The starting design was a 67-residue minibinder that laid two helices against a DNA-binding protein from Euryarchaeota.

Target sequence: MKREVIIDTNGLMIPGQFGIDIFMELKRLGFDSYVVPRASVRELEKISTQGRGRDSTAAKIALSLLDRCTIVEKEGFADDVIMELATSKEDTVLTSDVELKKRLCSKGVSIVQLRERTHLSL

Starting binder sequence: QLERRLRRALRRYEKARDILREIIRLIRENPDDDPERNRRMLRVMRRQVRRLREDYLEERRRYRRQQ

Co-folded model of the target and the binder:
């Protein structure tokens, strides 16, 4: 059975920033389908070419991992697209964005977060 | 189309391999950086490169079988 998680830009940068294999972590948590908005891909592309040092490298790593993800072509700002895709307690989002978390929690959406800079947790 | 799938798989593998080389160079140039994070990051990218290589080889076998 496929269980889906939506990943924002900052979630995809975790492997390069902290050396954490988010796909192994998400699989451990029961997720095997990974969804990314096109707007988040565009943001990663910008960071990869215009960023400096670790952020540029983290974005390049994130872009190389996108073959593991399904990209959603819906137009709009990334957080608005995520809110449209995640509508109930059956939906899950990996994010560290405080404002996005508040909006998702108000709808009952499950949140996966990076804990202690070492692992992902519901 | 098998040929498009093969070219995509090859491109993905080559890009990941280039990124791994860049990471190795960066670590070599900055030996005092967090070595545990560097080791974990390398493990992530080595695993990704291996997976993409296996994907590419599988697509190549499919393409050759159709020829």
């Amino acid at each position: 059975m496929k269980r889906e998680v939506i990943i924002d830009t900052n979630g995809l940068m975790i492997p390069g920033q902290f050396g954490i294999d988010i796909f192994m972590e998400l699989k451990r948590l029961g997720f095997d389908s990974y969804v990314v908005p096109r707007a988040s891909v565009r943001e990663l592309e910008k960071i990869s070419t215009q960023g400096r040092g670790r952020d540029s490298t983290a974005a390049k790593i994130a872009l190389s991992l996108l073959d593991r993800c399904t990209i959603v072509e819906k137009e709009g700002f990334a957080d608005d697209v995520i809110m449209e895709l995640a509508t109930s307690k059956e939906d899950t989002v990996l994010t560290s964005d405080v404002e996005l978390k508040k909006r998702l929690c108000s709808k009952g959406v499950s949140i996966v977060q990076l804990r202690e800079r070492t692992h992902l947790s519901l | 189309q098998l040929e498009r799938r093969l070219r995509r798989a090859l491109r993905r593998y080559e890009k990941a391999r280039d990124i791994l080389r860049e990471i190795i160079r960066l670590i070599r140039e900055n030996p005092d950086d967090d070595p545990e994070r560097n080791r974990r990051m390398l493990r992530v990218m080595r695993r990704q490169v291996r997976r993409l290589r296996e994907d590419y080889l599988e697509e190549r076998r499919r393409y050759r079988r159709q020829q």

The binder's first helix rested on the target's Lys60, Ile61 and Asp67. Its second ran from the target's Arg54 and the stretch between Gly16 and Asp21, across Ile61, to Ser64, Leu65, Asp67 and Arg68. All structures and effects described here are a model's predictions, unverified by measurement. Each design made swaps in the current lead, initially this starting binder.

## Design 1: Gln48Lys

The binder's Gln48, in the second helix, hydrogen-bonded to the target's Ser64 backbone and Asp67 and lay against Leu65. With lysine there, the complex was predicted to form far less readily. No reliable binding arrangement emerged. Lysine can donate hydrogen bonds but cannot accept them, so it may have been a poor substitute for the amide.

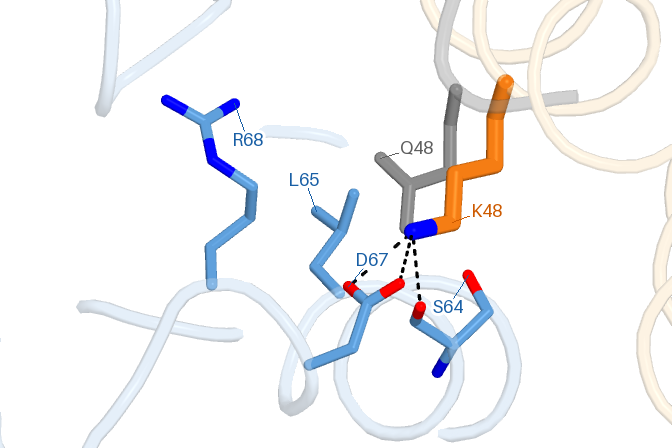
Gln48Lys beside target Ser64, Leu65, Asp67 and Arg68, with the old side chain gray, the new one orange and target residues blue. Each close-up shows one of several predicted models, with close polar atoms joined by dashes; the text goes by what most predictions agree on, which may be fewer bonds.

## Design 2: Ile19Val and Arg37Gln

Ile19, in the first helix, touched target Lys60. Arg37, in the second, hydrogen-bonded to the target's Gly16 backbone and contacted Phe18 and the like-charged Arg54. Together the swaps improved predicted affinity, and both were carried forward. Val19 still touched Lys60, while Gln37 bonded to the target's Gln17 backbone and lay against Arg54. Relief of charge repulsion was a plausible cause, though neither swap was tested alone.

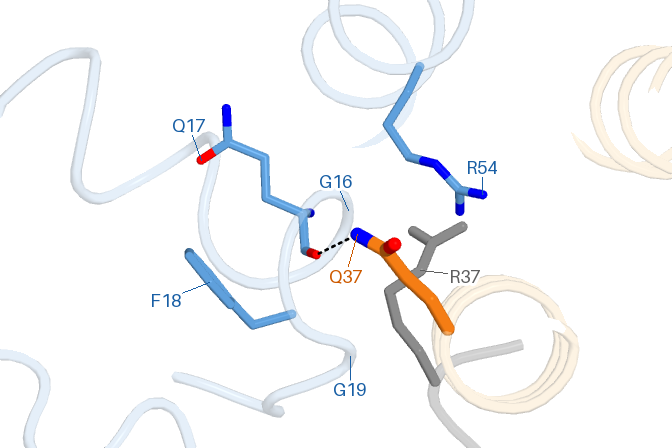
Arg37Gln among target Gly16, Gln17, Phe18 and Arg54.

## Design 3: Met45Leu

Met45, in the second helix, rested on target Ile61. Its swap to leucine was predicted to strongly disfavor complex formation. Leucine still reached Ile61, but the binder's Gln48 lost a hydrogen bond to target Ser64. A branched side chain may have fitted less well than flexible methionine, although the contacts hardly explained so large a drop.

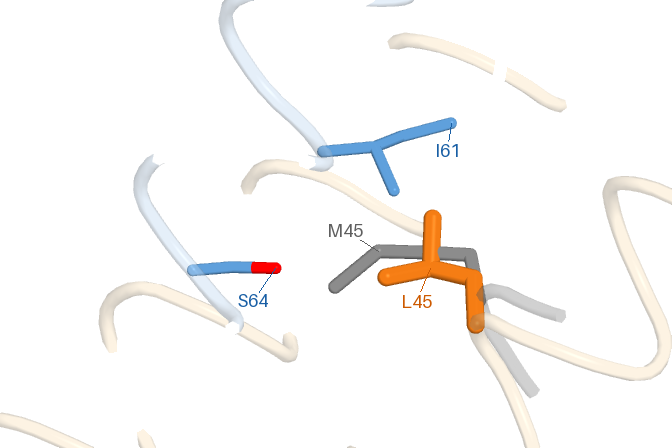
Met45Leu near target Ile61 and Ser64.

## Design 4: Ile23Tyr and Asn38Glu

Ile23 contacted target Thr57 and Ile61, and Asn38 hydrogen-bonded to target Arg54. Following both swaps, modelled binding was much weaker. Glu38 formed a salt bridge with Arg54, but Tyr23 kept only the Thr57 contact. The bulky ring may have disturbed the packing around Ile61, though either swap could have been responsible.

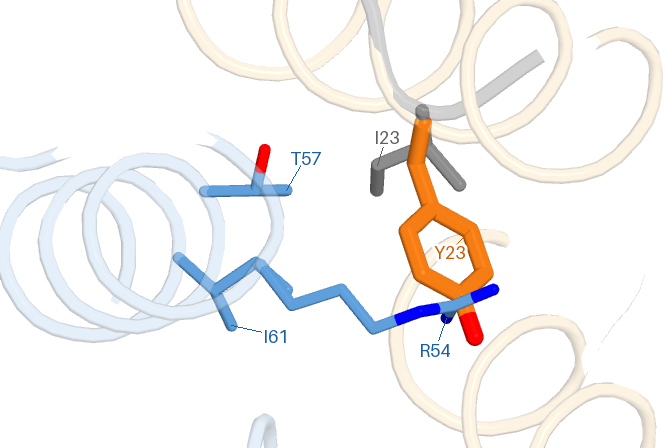
Ile23Tyr with target Arg54, Thr57 and Ile61.

## Design 5: Arg40Trp and Leu52Tyr

In the second helix, Arg40 hydrogen-bonded to the target's Phe18 backbone and touched Gly19, while Leu52 grazed target Ser64 and Asp67. The current lead was predicted to be by far the better binder. The model could not place the variant with confidence, perhaps because one or both aromatic rings lacked room.

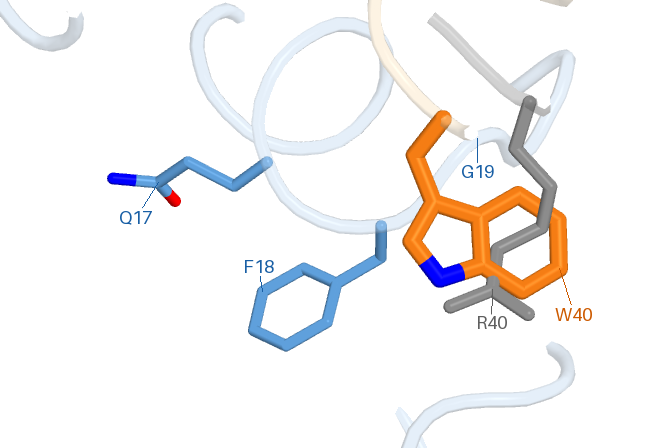
Arg40Trp beside target Gln17, Phe18 and Gly19.

## Design 6: Met41Glu

Met41, in the second helix, lay against target Arg54 and Ile61. The glutamate variant was predicted to bind more tightly and became the current lead. Glu41 formed a salt bridge with Arg54 while contacting target Thr57 and Ile61, and the binder's Asp33 gained a backbone hydrogen bond to Arg54. Glutamate probably suited the site because its tip paired with the positive charge while its stem preserved some packing.

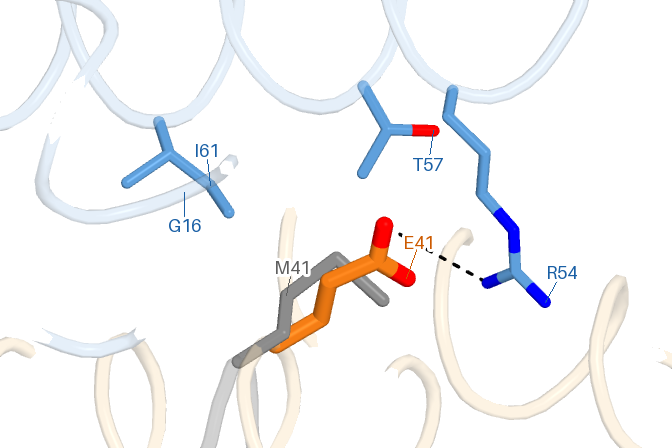
Met41Glu among target Gly16, Arg54, Thr57 and Ile61.

## Design 7: Asp34Ile

Asp34, in the loop between the binder's helices, only brushed target Arg54. With isoleucine there, the complex was expected to form much less readily. Ile34 leaned on Arg54, but hydrogen bonds from the binder's Asp33 to Arg54 and from its Arg43 to target Gly19 disappeared. The aspartate may have mattered mainly for the loop's shape.

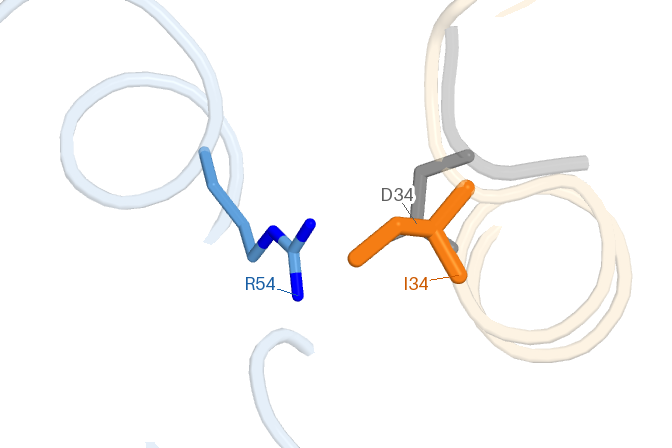
Asp34Ile next to target Arg54.

## Design 8: Val19Trp and Arg40Ser

Val19 touched target Lys60, and Arg40 now lay along target Phe18 and Gly19. These swaps severely compromised predicted affinity. Trp19 spread over the target's Lys60, Leu63 and Ser64, and Ser40 bonded to the Gly19 backbone, but the binder's Asp33 and Gln48 each lost a hydrogen bond. The large ring may have shifted the helices, or serine may have covered too little surface.

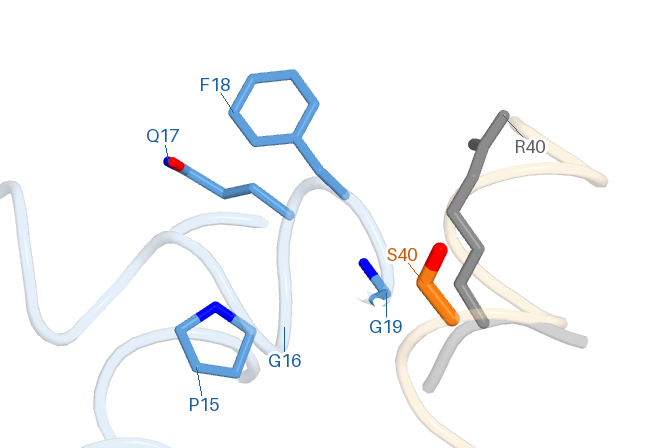
Arg40Ser by the target stretch from Pro15 to Gly19.

## Design 9: Arg40Gln and Gln48Glu

Arg40 covered target Phe18 and Gly19, while Gln48 hydrogen-bonded to target Ser64 and Asp67. In the model, the pair of swaps heavily disfavored complex formation. Gln40 touched only Gly19. Glu48 gained a salt bridge with target Arg68 but lost its hydrogen bonds and sat near the negative Asp67. That trade was probably unfavorable, though the swap at 40 may have contributed.

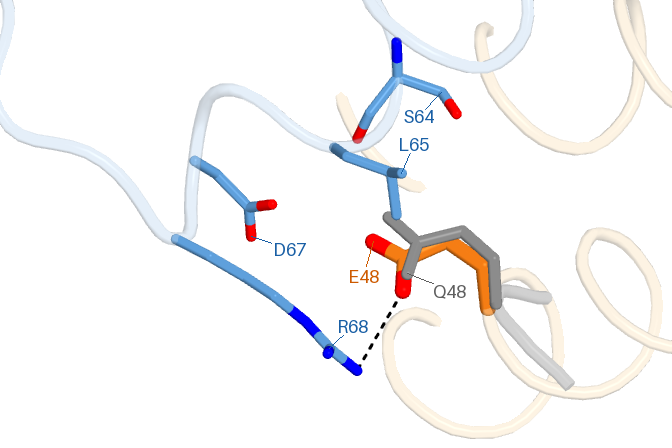
Gln48Glu with target Ser64, Leu65, Asp67 and Arg68.

## Design 10: Glu22Lys and Arg40Ser

Glu22, in the first helix, formed a salt bridge with target Lys60, and Arg40 rested on target Phe18 and Gly19. After both swaps, computed binding was far weaker. Both new side chains made only glancing contact. Repulsion between Lys22 and Lys60, the shortened side chain at 40, or both could have accounted for this.

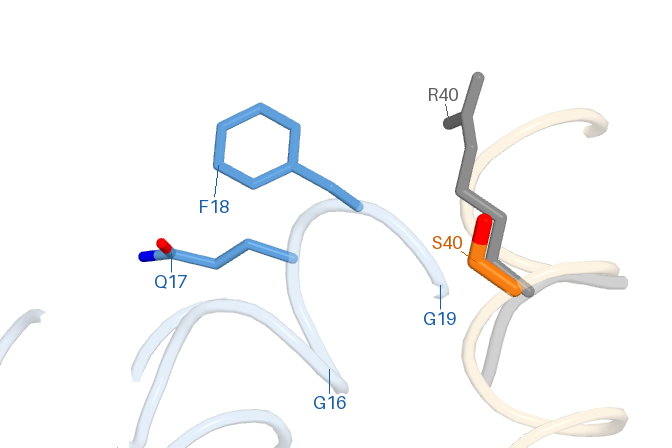
Arg40Ser near target Gly16, Gln17, Phe18 and Gly19.

## Design 11: Gln37Leu

In the current lead, Gln37 hydrogen-bonded to the target's Gly16 backbone and touched Arg54. Against the leucine variant, the lead was the better predicted binder by a wide margin. Leu37 contacted target Phe18 and Arg54 but could not make the hydrogen bond, suggesting that the exposed backbone needed a polar partner.

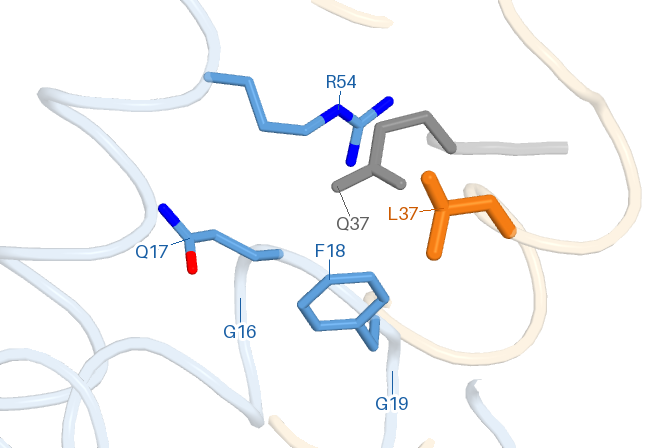
Gln37Leu among target Gly16, Gln17, Phe18 and Arg54.

## Design 12: Arg12Lys and Glu22Pro

In the first helix, Arg12 touched target Asp67 and Glu22 paired with target Lys60. The doubly swapped variant was expected to bind much less tightly. Lys12 kept its contact, whereas Pro22 scarcely reached target Thr57 and Lys60. Proline lacks the backbone hydrogen that a helix relies on, making it the likelier, though unproven, cause.

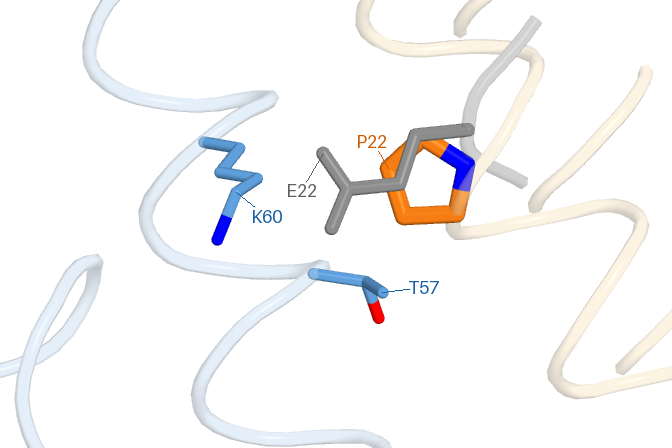
Glu22Pro beside target Thr57 and Lys60.

## Design 13: Ile23Leu and Leu26His

Ile23 sat on target Thr57 and Ile61, and Leu26, further along the first helix, skimmed Thr57. With both swapped, the complex was predicted to form far less readily. Leu23 kept both contacts and His26 reached target Gly53 and Arg54, but the binder's Asp33 and Gln37 lost hydrogen bonds. Histidine may have crowded the network around Arg54, although its effect was not isolated.

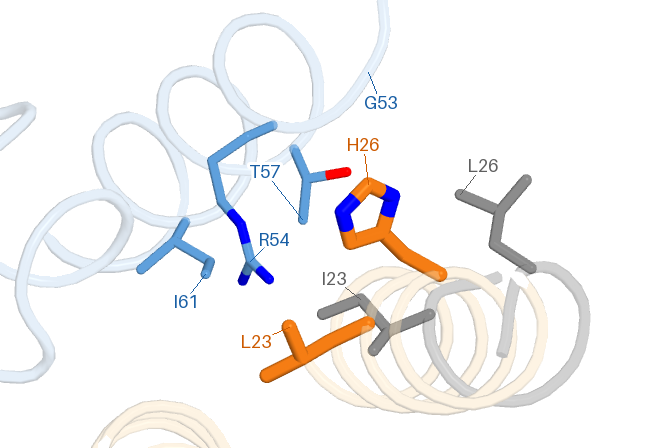
Ile23Leu and Leu26His with target Gly53, Arg54, Thr57 and Ile61.

## Design 14: Glu22His

Glu22 both lay against target Lys60 and formed a salt bridge with it. With histidine introduced, predicted affinity was roughly conserved, and the lead kept its glutamate. His22 retained the packing without the salt bridge. That charge pair was therefore probably dispensable, and its loss alone was unlikely to explain the lysine and proline designs.

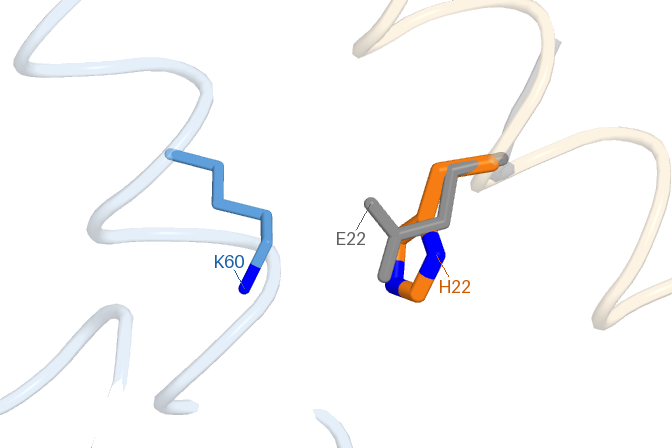
Glu22His next to target Lys60.

## Design 15: Val44Ile and Gln48Ala

Val44, in the second helix, contacted target Pro15 and Gly19, and Gln48 hydrogen-bonded to target Ser64 and Asp67. The combination was computed to disfavor complex formation. Ile44 added contacts with the target's Ile20, Asp21 and Leu65, while Ala48 only grazed Ser64 and Leu65. The extra packing may not have repaid the lost hydrogen bonds, but the two effects could not be separated.

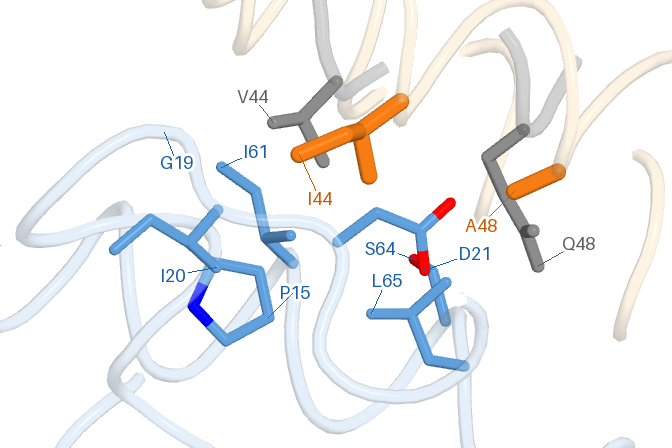
Val44Ile and Gln48Ala with target Pro15, Gly19, Ile20, Asp21, Ser64 and Leu65.

## Design 16: Asp34Glu

The loop's Asp34 had only slight contact with target Arg54. Following the swap to glutamate, modelled binding was weaker. Glu34 remained peripheral, but the binder's Asp33 lost its salt bridge and Arg43 its bond to target Gly19. Keeping the charge cost less than isoleucine had, yet aspartate's shorter length apparently mattered too.

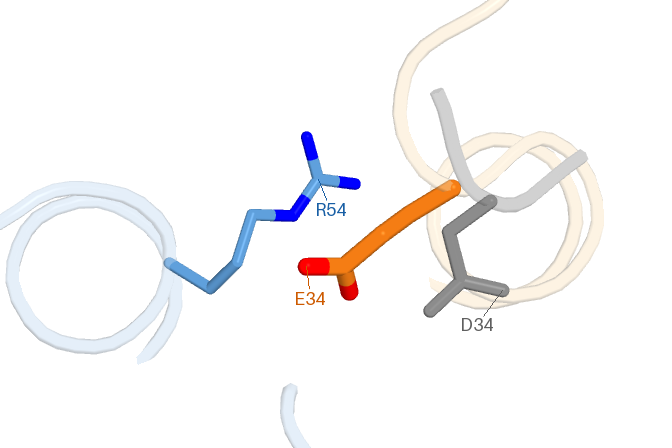
Asp34Glu near target Arg54.

## Design 17: Val44Arg

Val44 nestled against target Pro15 and Gly19. Compared with the arginine variant, the current lead was much the better binder in the model. No dependable docked structure was found. A long, charged side chain probably could not be accommodated so close to the target's backbone.

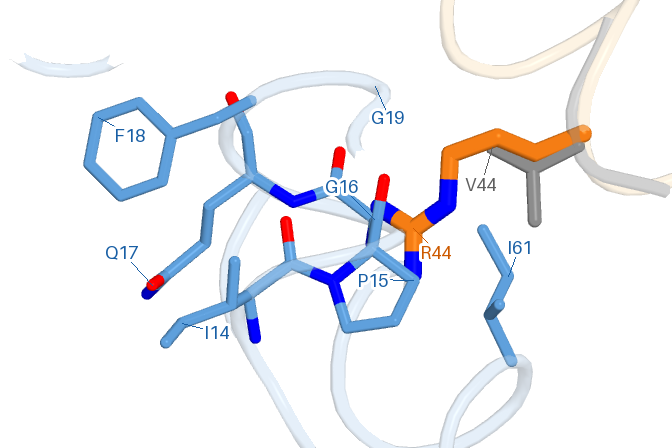
Val44Arg, overlaid on the lead's pose, with target Ile14 to Gly19 and Ile61.

## Design 18: Asp33Leu

Asp33, in the binder's loop, held target Arg54 through a salt bridge and a backbone hydrogen bond. The leucine variant was predicted to bind less tightly than the current lead. Leu33 merely rested against Arg54, suggesting that nonpolar contact could not replace those bonds.

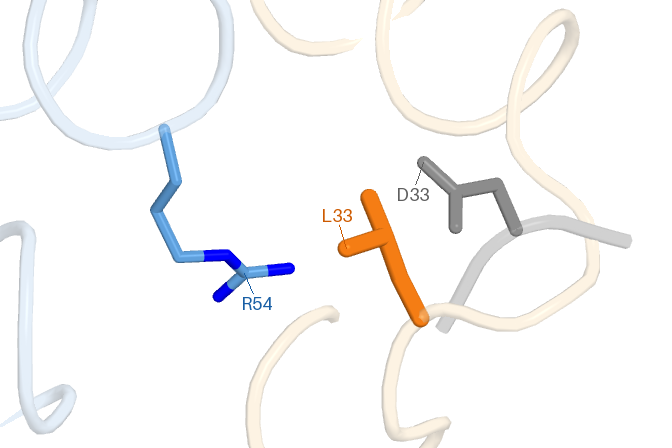
Asp33Leu beside target Arg54.

## What the predictions favored

The best design overall was design 6, carrying Ile19Val, Arg37Gln and Met41Glu. Its interface was confidently modelled, and its predicted binding was far better than that of the starting design.

Final binder sequence: QLERRLRRALRRYEKARDVLREIIRLIRENPDDDPEQNRRELRVMRRQVRRLREDYLEERRRYRRQQ

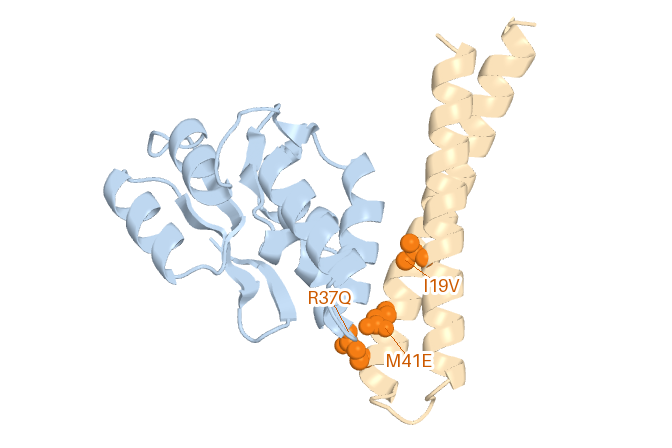
The final complex, with the target pale blue, the binder pale orange and side chains that differ from the start as orange spheres.

The predictions favored acidic and neutral polar groups around the target's Arg54: the binder's Glu41 and Asp33 for salt bridges, Asn38 for a hydrogen bond, and Gln37 for reaching the nearby Gly16 backbone. Asp34 suited the loop despite making little contact. Over target Ile61 they favored flexible Met45, alongside Ile23, and against target Pro15, Phe18 and Gly19, compact Val44 and long Arg40. Gln48 supplied an amide for target Ser64 and Asp67, flanked by the binder's Arg47 and Arg51, whose salt bridges to target Asp21 and Asp67 were never varied. Position 22 accepted glutamate or histidine.

The predictions argued against hydrophobic swaps at 33, 34 and 37, leucine at 45, and positive charge at 44 or 48. Large aromatic rings, shorter side chains at 40 and a helix proline also fared badly, though only in paired swaps. Added contacts generally brought no predicted benefit when existing hydrogen bonds were lost along the way.